The target was a type II toxin-antitoxin system toxin of the PemK/MazF family from Erysipelotrichaceae, or possibly one domain of it. The site spanned a helix, neighbouring strands and several loops, and mixed hydrophobic with charged side chains.

Target sequence: MQVKEIEAFYDVCTTSDQSLIKQEWNKLWNWFIKEKRQEYSSISYRESVQRLISEKNYNVRRNIQSSKAMGLQVYPGDICYIDFGQAYLYEAGYQHFGLVLSIVHYKALVIPMTSNPQTYQKAFGKDGTYLYPLGKIEGMNRESVLFLNDAKFINTARIIDVKAHLDVAGWKFKEIKEKFKTSMLD

Starting minibinder, 68 residues: EEVDFDDLSLKQLMMYFAKWLENGGNPENLPSASDVDFNNEDAFDFDFFQDLMDKVFGDDGDDWDRNR

Predicted starting complex, target first:
């Protein structure tokens, strides 16, 4: 589906009766569905599952104020399973764990994390200054590494579950905050 | 018996996919409704779910990491 075809529909809406508008809408919708089917035939089943879960989460939660409105309490230091949704290259997309650094009103500042072993090892090298090797945290199945340069504020309604907790008074949490400040804010 | 996906909660949908992955992730062999205990949502482990995804599909779950 081309941008010019969408723009042409706006002209139909301003110049045509409702019957024609509905017909042209159905054409756009059919093209969108055809494109979406073709897209899903070209991506992996892994990505397809991730997209389906994210679409479900979005449809259910997009109008919810916060995780508290869903009965889920979230605190700084929590390690959460989060639906980040659609993402661009080098951004965490779809479902990943993330560390909650802070909560300001209804939004949480989160740092996405991965258990990819190659990324974990990179955190110890000179080319991994944007990474923090979190290690194996109680309650998690594998060693994890934080992407400090992918930190973002999210509506806490994106949070699917709280899996583990890092003590905010502990040295690891303090070290993460200090590395974030010095490496991202300098 | 076929699953009615419109009736599943988010967690129940993920439990369905987890069962599919435990059985090898074959798109031609989808679980039936009776294969999944949808009432056991509180026991569902999302970290285990991620482990299943990696086991079945390989270590590409962090594609945003490989493309830097």
């Amino acid at each position: 589906m081309q941008v010019k075809e969408i723009e042409a529909f706006y002209d139909v809406c301003t110049t045509s009766d409702q019957s024609l508008i509905k017909q042209e809408w159905n054409k756009l919708w059919n093209w969108f569905i055809k494109e979406k089917r073709q897209e899903y035939s070209s991506i992996s089943y892994r990505e397809s599952v991730q997209r389906l879960i994210s679409e479900k989460n979005y449809n259910v939660r997009r109008n919810i104020q916060s995780s508290k409105a869903m009965g889920l309490q979230v605190y700084p230091g929590d390690i959460c399973y989060i639906d980040f949704g659609q993402a661009y290259l080098y951004e965490a997309g779809y479902q990943h764990f993330g560390l909650v650094l802070s909560i300001v009103h209804y939004k949480a500042l989160v740092i996405p994390m991965t258990s990819n072993p190659q990324t974990y090892q990179k955190a110890f090298g000179k080319d991994g200054t944007y990474l923090y090797p979190l290690g194996k945290i109680e309650g998690m199945n594998r060693e994890s590494v934080l992407f400090l340069n992918d930190a973002k504020f999210i509506n806490t309604a994106r949070i699917i579950d709280v899996k583990a907790h890092l003590d905010v008074a502990g040295w690891k949490f303090k070290e993460i905050k200090e590395k974030f400040k010095t490496s991202m804010l300098d | 018996e076929e699953v009615d996906f419109d009736d599943l909660s988010l967690k129940q949908l993920m439990m369905y996919f987890a069962k599919w992955l435990e059985n090898g992730g074959n798109p031609e062999n989808l679980p039936s409704a009776s294969d999944v205990d949808f009432n056991n949502e509180d026991a569902f482990d999302f970290d285990f779910f991620q482990d299943l995804m990696d086991k079945v599909f390989g270590d590409d779950g962090d594609d945003w990491d490989r493309n830097r």

All structures and binding effects described here were computed, and none was measured. Each trial altered the running best, and mutations were carried forward only where stated.

Trial 1 put valine in place of the binder's Met53, which sat in helix 2 against target Arg46, Val49 and Gln50 and hydrogen-bonded to that arginine through its backbone. The predicted effect on binding was negative. No reliable pose emerged, but valine's short, β-branched side chain may have suited the helix poorly.

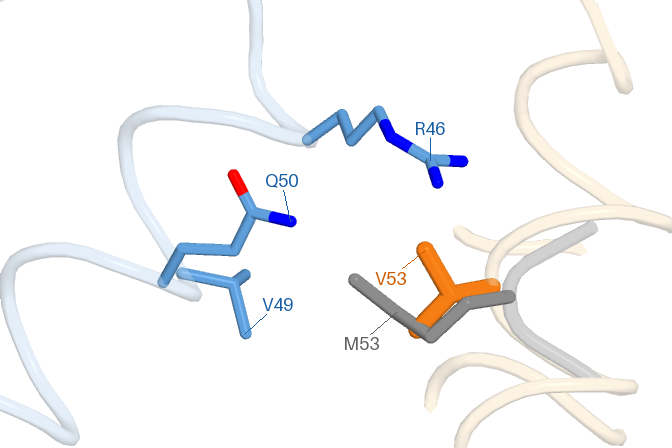
Valine (orange) in place of Met53 (gray), with target Arg46, Val49 and Gln50 (blue). In every panel, a dashed line is a polar contact in that particular model; the discussion ignores those that don't recur across predictions.

Trial 2 put leucine in place of the same Met53. With this mutation, binding was expected to stay about the same. Leucine retained only the packing and backbone bond with target Arg46, suggesting that the other two contacts were dispensable.

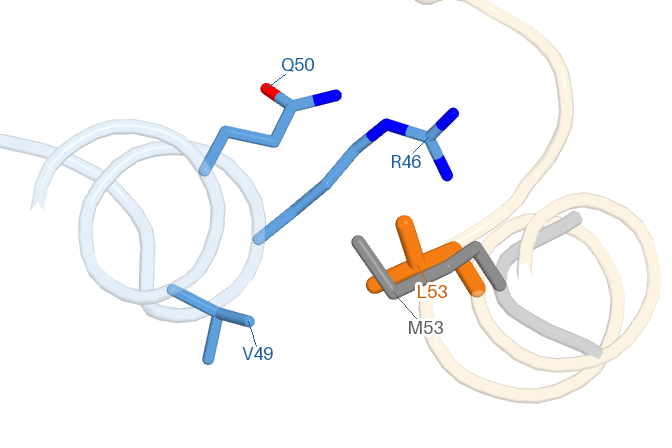
Leucine in place of Met53, with target Arg46, Val49 and Gln50.

Trial 3 put tryptophan in place of Leu10, a helix 1 residue nestled among target Ile53, Lys56, Asn57 and Ile160. The takeaway was that predicted binding deteriorated sharply. The binder could not be placed with confidence, perhaps because the indole was too large for this space.

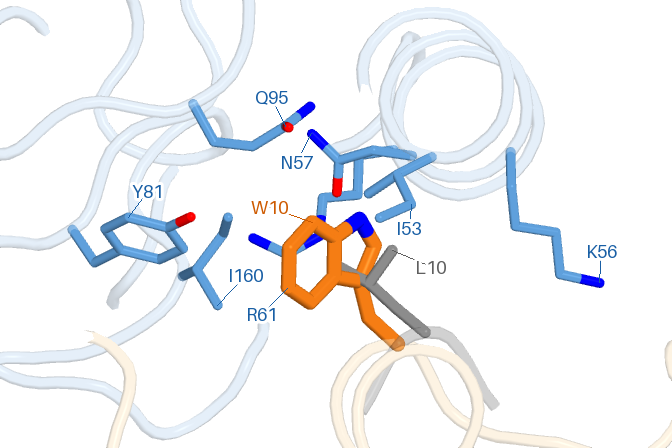
Tryptophan in place of Leu10, with target Ile53, Lys56, Asn57 and Ile160.

Trial 4 combined tryptophan in place of Asp45 with tyrosine in place of Asp47. The first aspartate, in a loop, formed a salt bridge with target Lys163. The second, in helix 2, touched target Phe97, Asn141 and Lys163 and bonded to the asparagine's backbone. According to the model, the pair likely diminished binding greatly. The pose was uncertain, and lost charge or added bulk at either position could have been responsible.

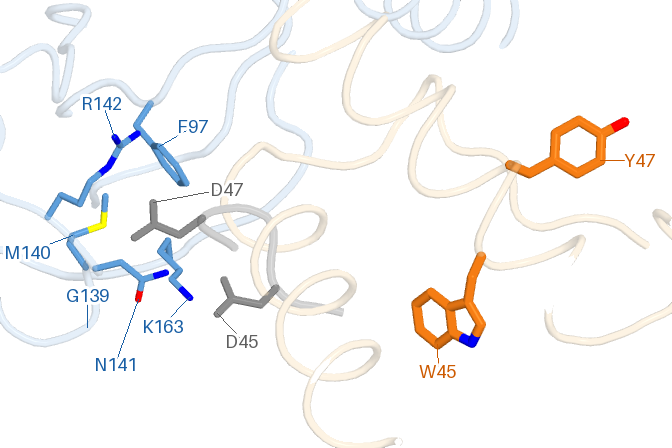
Tryptophan in place of Asp45 and tyrosine in place of Asp47, laid onto the earlier pose near target Phe97, Asn141 and Lys163.

Trial 5 put tyrosine in place of Phe17, which projected from helix 1 onto target Val49, Leu52 and Ile53. This was predicted to make the binder less potent than the running best. No dependable structure resulted, though burying a hydroxyl in so hydrophobic a patch was plausibly costly.

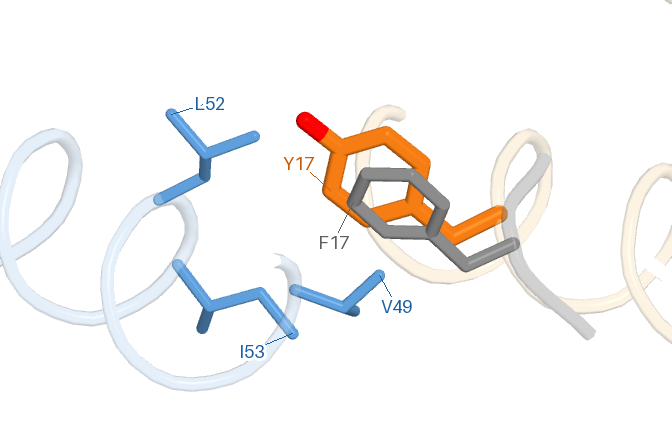
Tyrosine in place of Phe17, with target Val49, Leu52 and Ile53.

Trial 6 put glutamate in place of Asp47, the residue bonded to the backbone of target Asn141. The predicted outcome was a gain of affinity, and the mutation was carried forward. Glutamate lay against target Phe97, Met140 and Asn141 and bonded to the backbones of both Asn141 and Arg142, while binder Asp51 lost its bond to the asparagine. The extra methylene probably helped the carboxylate reach the loop's amides.

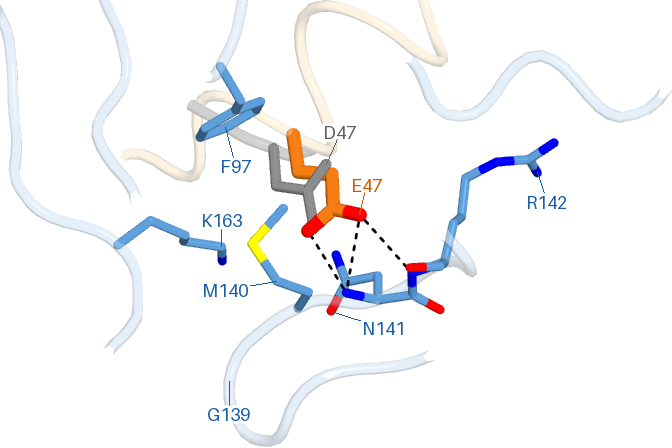
Glutamate in place of Asp47, with target Phe97, Met140, Asn141 and Arg142.

Trial 7 put isoleucine in place of Phe46 and threonine in place of Asp54, both in helix 2. The phenylalanine had rested on target Tyr81, Ile160 and Asp161, and the aspartate had paired with target Arg46. The computed effect on binding was negative. Isoleucine traded target Ile160 for Phe97, threonine only grazed target Arg46 and Arg142, and binder Glu47 and Asp62 lost hydrogen bonds. The missing salt bridge was a plausible cause, but neither mutation was tested alone.

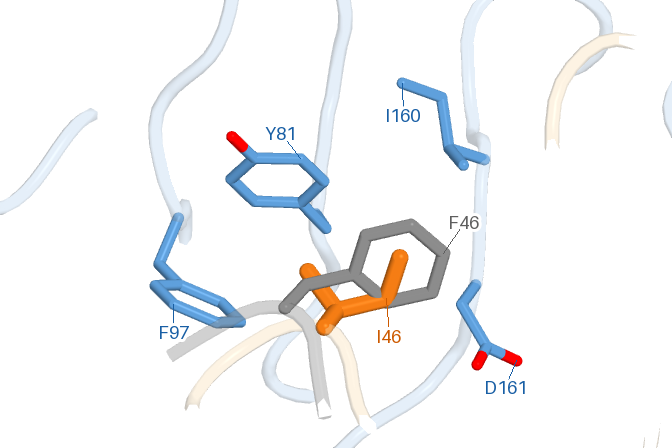
Isoleucine in place of Phe46, with target Tyr81, Phe97, Ile160 and Asp161.

Trial 8 put valine in place of Leu10, amid target Ile53, Lys56, Asn57 and Ile160. With this change, binding was expected to strengthen, and the variant became the running best. Valine gave up target Ile53, which binder Leu13 picked up, and the backbones of binder Phe5 and Asp6 gained bonds to target Lys56. A smaller side chain may have let this end of the binder settle closer.

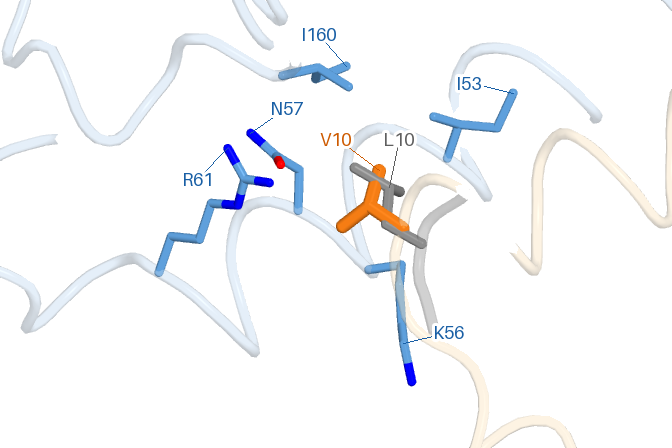
Valine in place of Leu10, with target Ile53, Lys56, Asn57 and Ile160.

Trial 9 put aspartate in place of Asn67, whose backbone in helix 3 bonded to target Lys122. The upshot was that modelled binding held roughly steady. Aspartate made no lasting contact, so the original bond probably contributed little.

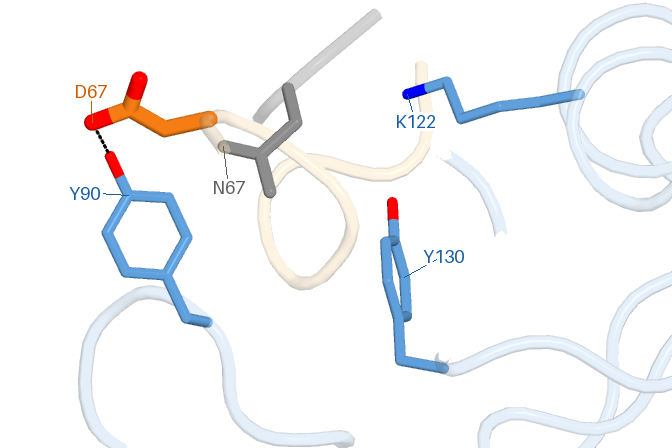
Aspartate in place of Asn67, with target Tyr90, Lys122 and Tyr130.

Trial 10 put tyrosine in place of Met53, which by then touched target Arg46 and Val49. The model indicated that binding likely fell steeply. Tyrosine touched both, reached target Gln50 and bonded to the arginine's backbone. Although other contacts also appeared, binder Glu47 and Asp60 lost their salt bridges, so accommodating the ring may have shifted the wider interface.

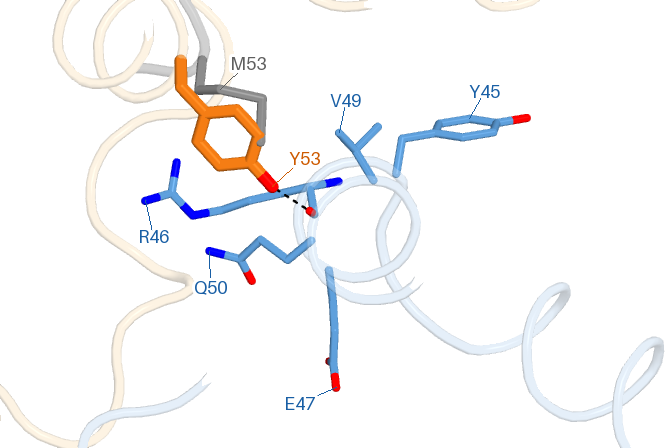
Tyrosine in place of Met53, with target Arg46, Val49 and Gln50.

Trial 11 put asparagine in place of Leu8, a loop residue whose backbone bonded to target Lys56. The mutation was predicted to leave the binder far less potent than the running best. No trustworthy pose was found, and a backbone contact alone did not explain this sensitivity to the side chain.

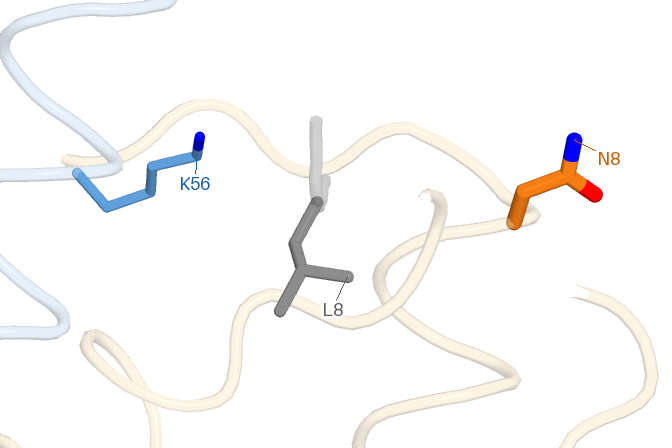
Asparagine in place of Leu8, laid onto the earlier pose beside target Lys56.

Trial 12 combined isoleucine in place of Phe5, whose loop backbone bonded to target Lys56, with tryptophan in place of Glu47. The glutamate had bonded to the backbones of target Asn141 and Arg142 and by then also paired with Lys163. The predicted outcome was a loss of affinity. Isoleucine preserved the backbone bond, whereas tryptophan kept the packing without the polar interactions. Their loss was the likelier cause, despite a new salt bridge from binder Asp54 to target Arg142, but the mutations were not separated.

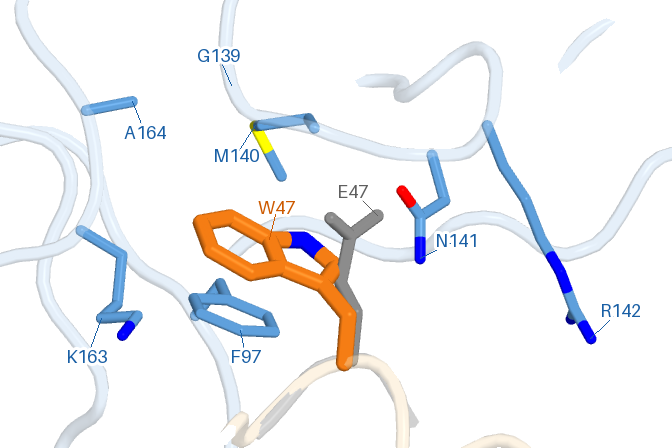
Tryptophan in place of Glu47, with target Phe97, Asn141, Arg142 and Lys163.

Trial 13 put glutamate in place of the binder's Gln50, which met target Tyr81 from helix 2, and leucine in place of Met53, beside target Arg46 and Val49. The computed effect on binding was about neutral. Glutamate added a hydrogen bond to the tyrosine, while leucine lost touch with the valine. Both changes may have been minor, or they may have offset each other.

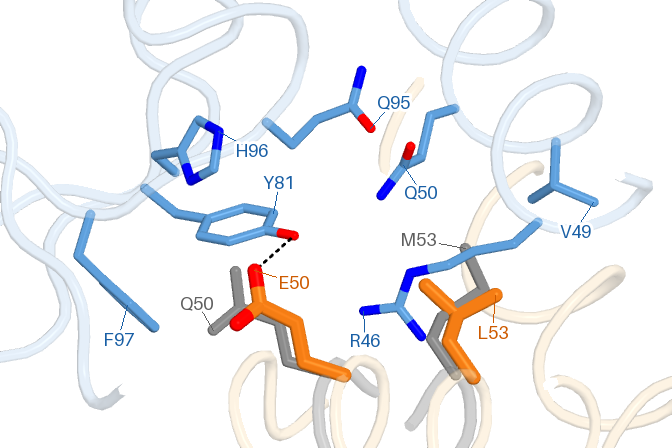
Glutamate in place of Gln50 and leucine in place of Met53, with target Arg46, Val49 and Tyr81.

Trial 14 put aspartate in place of Phe57 and leucine in place of Asp62. The helix 2 phenylalanine had covered target Tyr45 and Arg46, and the loop aspartate had bonded to target Thr114 and touched Asn116. With both applied, binding was expected to weaken. The new residues met target Ser44 and His96 respectively, and binder Glu47, Gly58 and Asp60 lost polar contacts. Removing either the ring or the loop's hydrogen bond could have loosened this region.

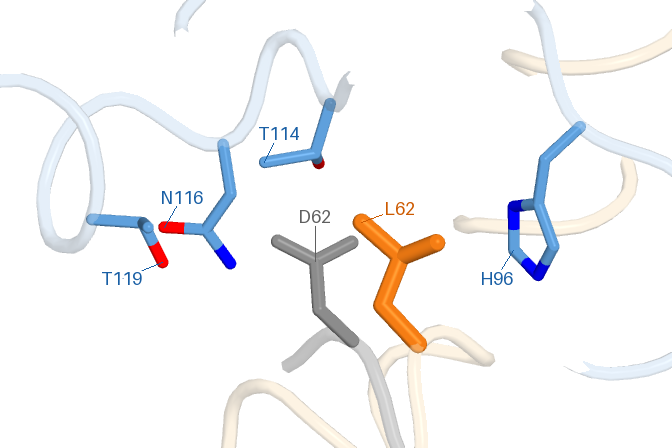
Leucine in place of Asp62, with target His96, Thr114 and Asn116.

Trial 15 put lysine in place of Phe46, then in contact with target Tyr81, Phe97, Ile160 and Asp161. The takeaway was a large deterioration in predicted binding. Lysine formed a salt bridge with target Asp161 but left Phe97 and Ile160. The ion pair probably could not repay the cost of bringing a charge into largely nonpolar surroundings.

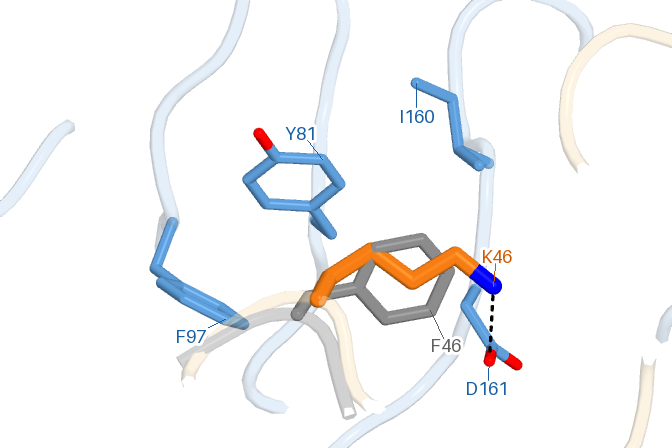
Lysine in place of Phe46, with target Tyr81, Phe97, Ile160 and Asp161.

Trial 16 put phenylalanine in place of Met53, next to target Arg46 and Val49. By the model's account, this likely diminished binding. The local contacts survived, but binder Glu47 lost its salt bridge and binder Arg66 left target Tyr90. As with tyrosine, a rigid ring here seemed to disturb contacts farther away.

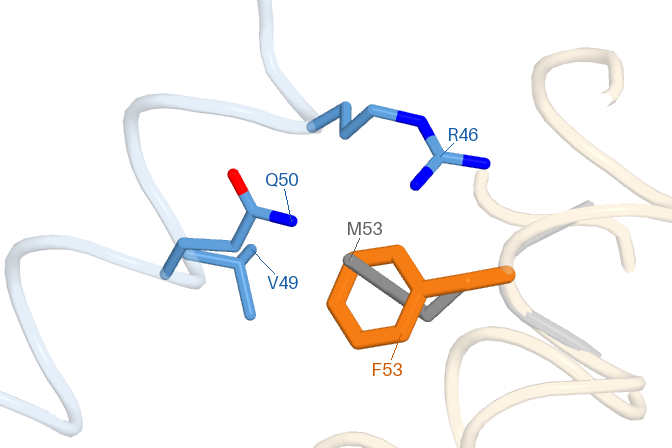
Phenylalanine in place of Met53, with target Arg46, Val49 and Gln50.

Trial 17 put isoleucine in place of Phe57, which lay on target Tyr45 and Arg46. The resulting binder was predicted to be less potent than the running best. Isoleucine touched the same residues, but binder Met53 lost its backbone bond to the arginine. A flat aromatic face may have fitted this surface better than a branched chain.

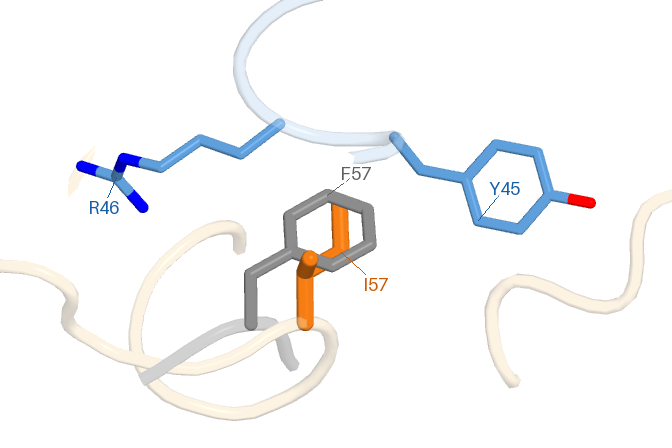
Isoleucine in place of Phe57, with target Tyr45 and Arg46.

Trial 18 combined alanine in place of Asp7, a loop residue without stable target contact, with proline in place of Phe46, which touched target Tyr81, Phe97, Ile160 and Asp161. The predicted outcome was a gain of affinity, and both mutations were kept. Alanine merely brushed target Lys56. Proline released only target Ile160, which binder Lys11 and Met14 took up, and binder Asp54 gained a salt bridge to target Arg142. Proline may have suited the start of helix 2 and made room for helix 1, though neither mutation could be credited alone.

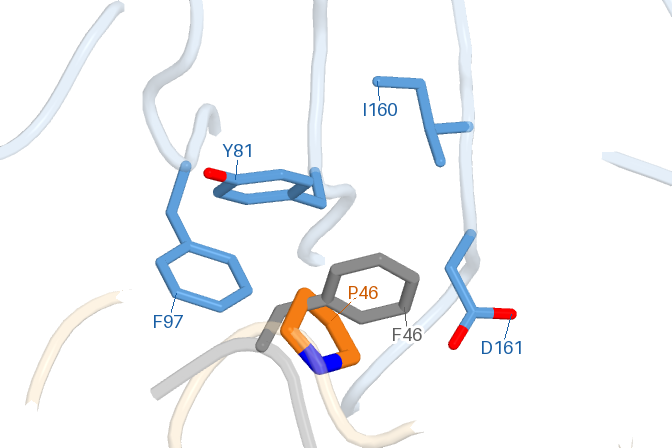
Proline in place of Phe46, with target Tyr81, Phe97, Ile160 and Asp161.

The best design overall carried alanine in place of Asp7, valine in place of Leu10, proline in place of Phe46 and glutamate in place of Asp47. It was predicted to bind far better than the start, with a confidently modelled interface.

Final sequence: EEVDFDALSVKQLMMYFAKWLENGGNPENLPSASDVDFNNEDAFDPEFFQDLMDKVFGDDGDDWDRNR

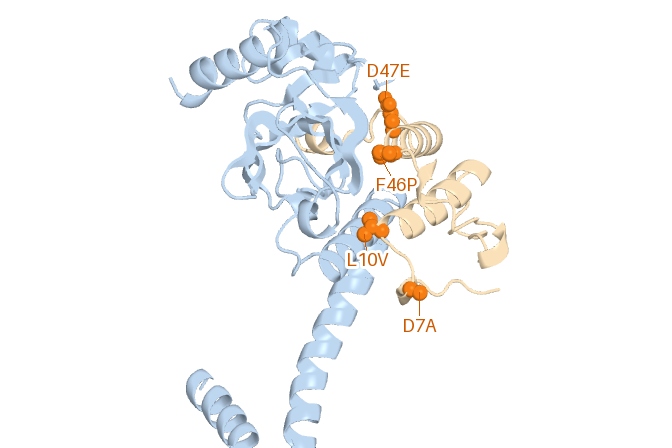
The final complex, with the target pale blue, the binder pale orange and side chains that differ from the start as orange spheres.

Against the target's helix, the predictions favored a compact hydrophobic residue at binder position 10, phenylalanine at 17 and 57, and methionine or leucine at 53, with leucine retained at loop position 8. Against the strands and adjoining loop, they favored glutamate at 47 and a nonpolar residue at 46, where proline did best in company with alanine at 7. Binder Asp45 and Asp54 supplied salt bridges, and binder Trp64, never varied, packed broadly around target His96 and Phe147. The predictions argued against great bulk at 10, a hydroxyl on the ring at 17, valine or aromatic rings at 53, asparagine at 8 and lysine at 46. They also disfavored every paired mutation that removed an acidic side chain engaged with the target.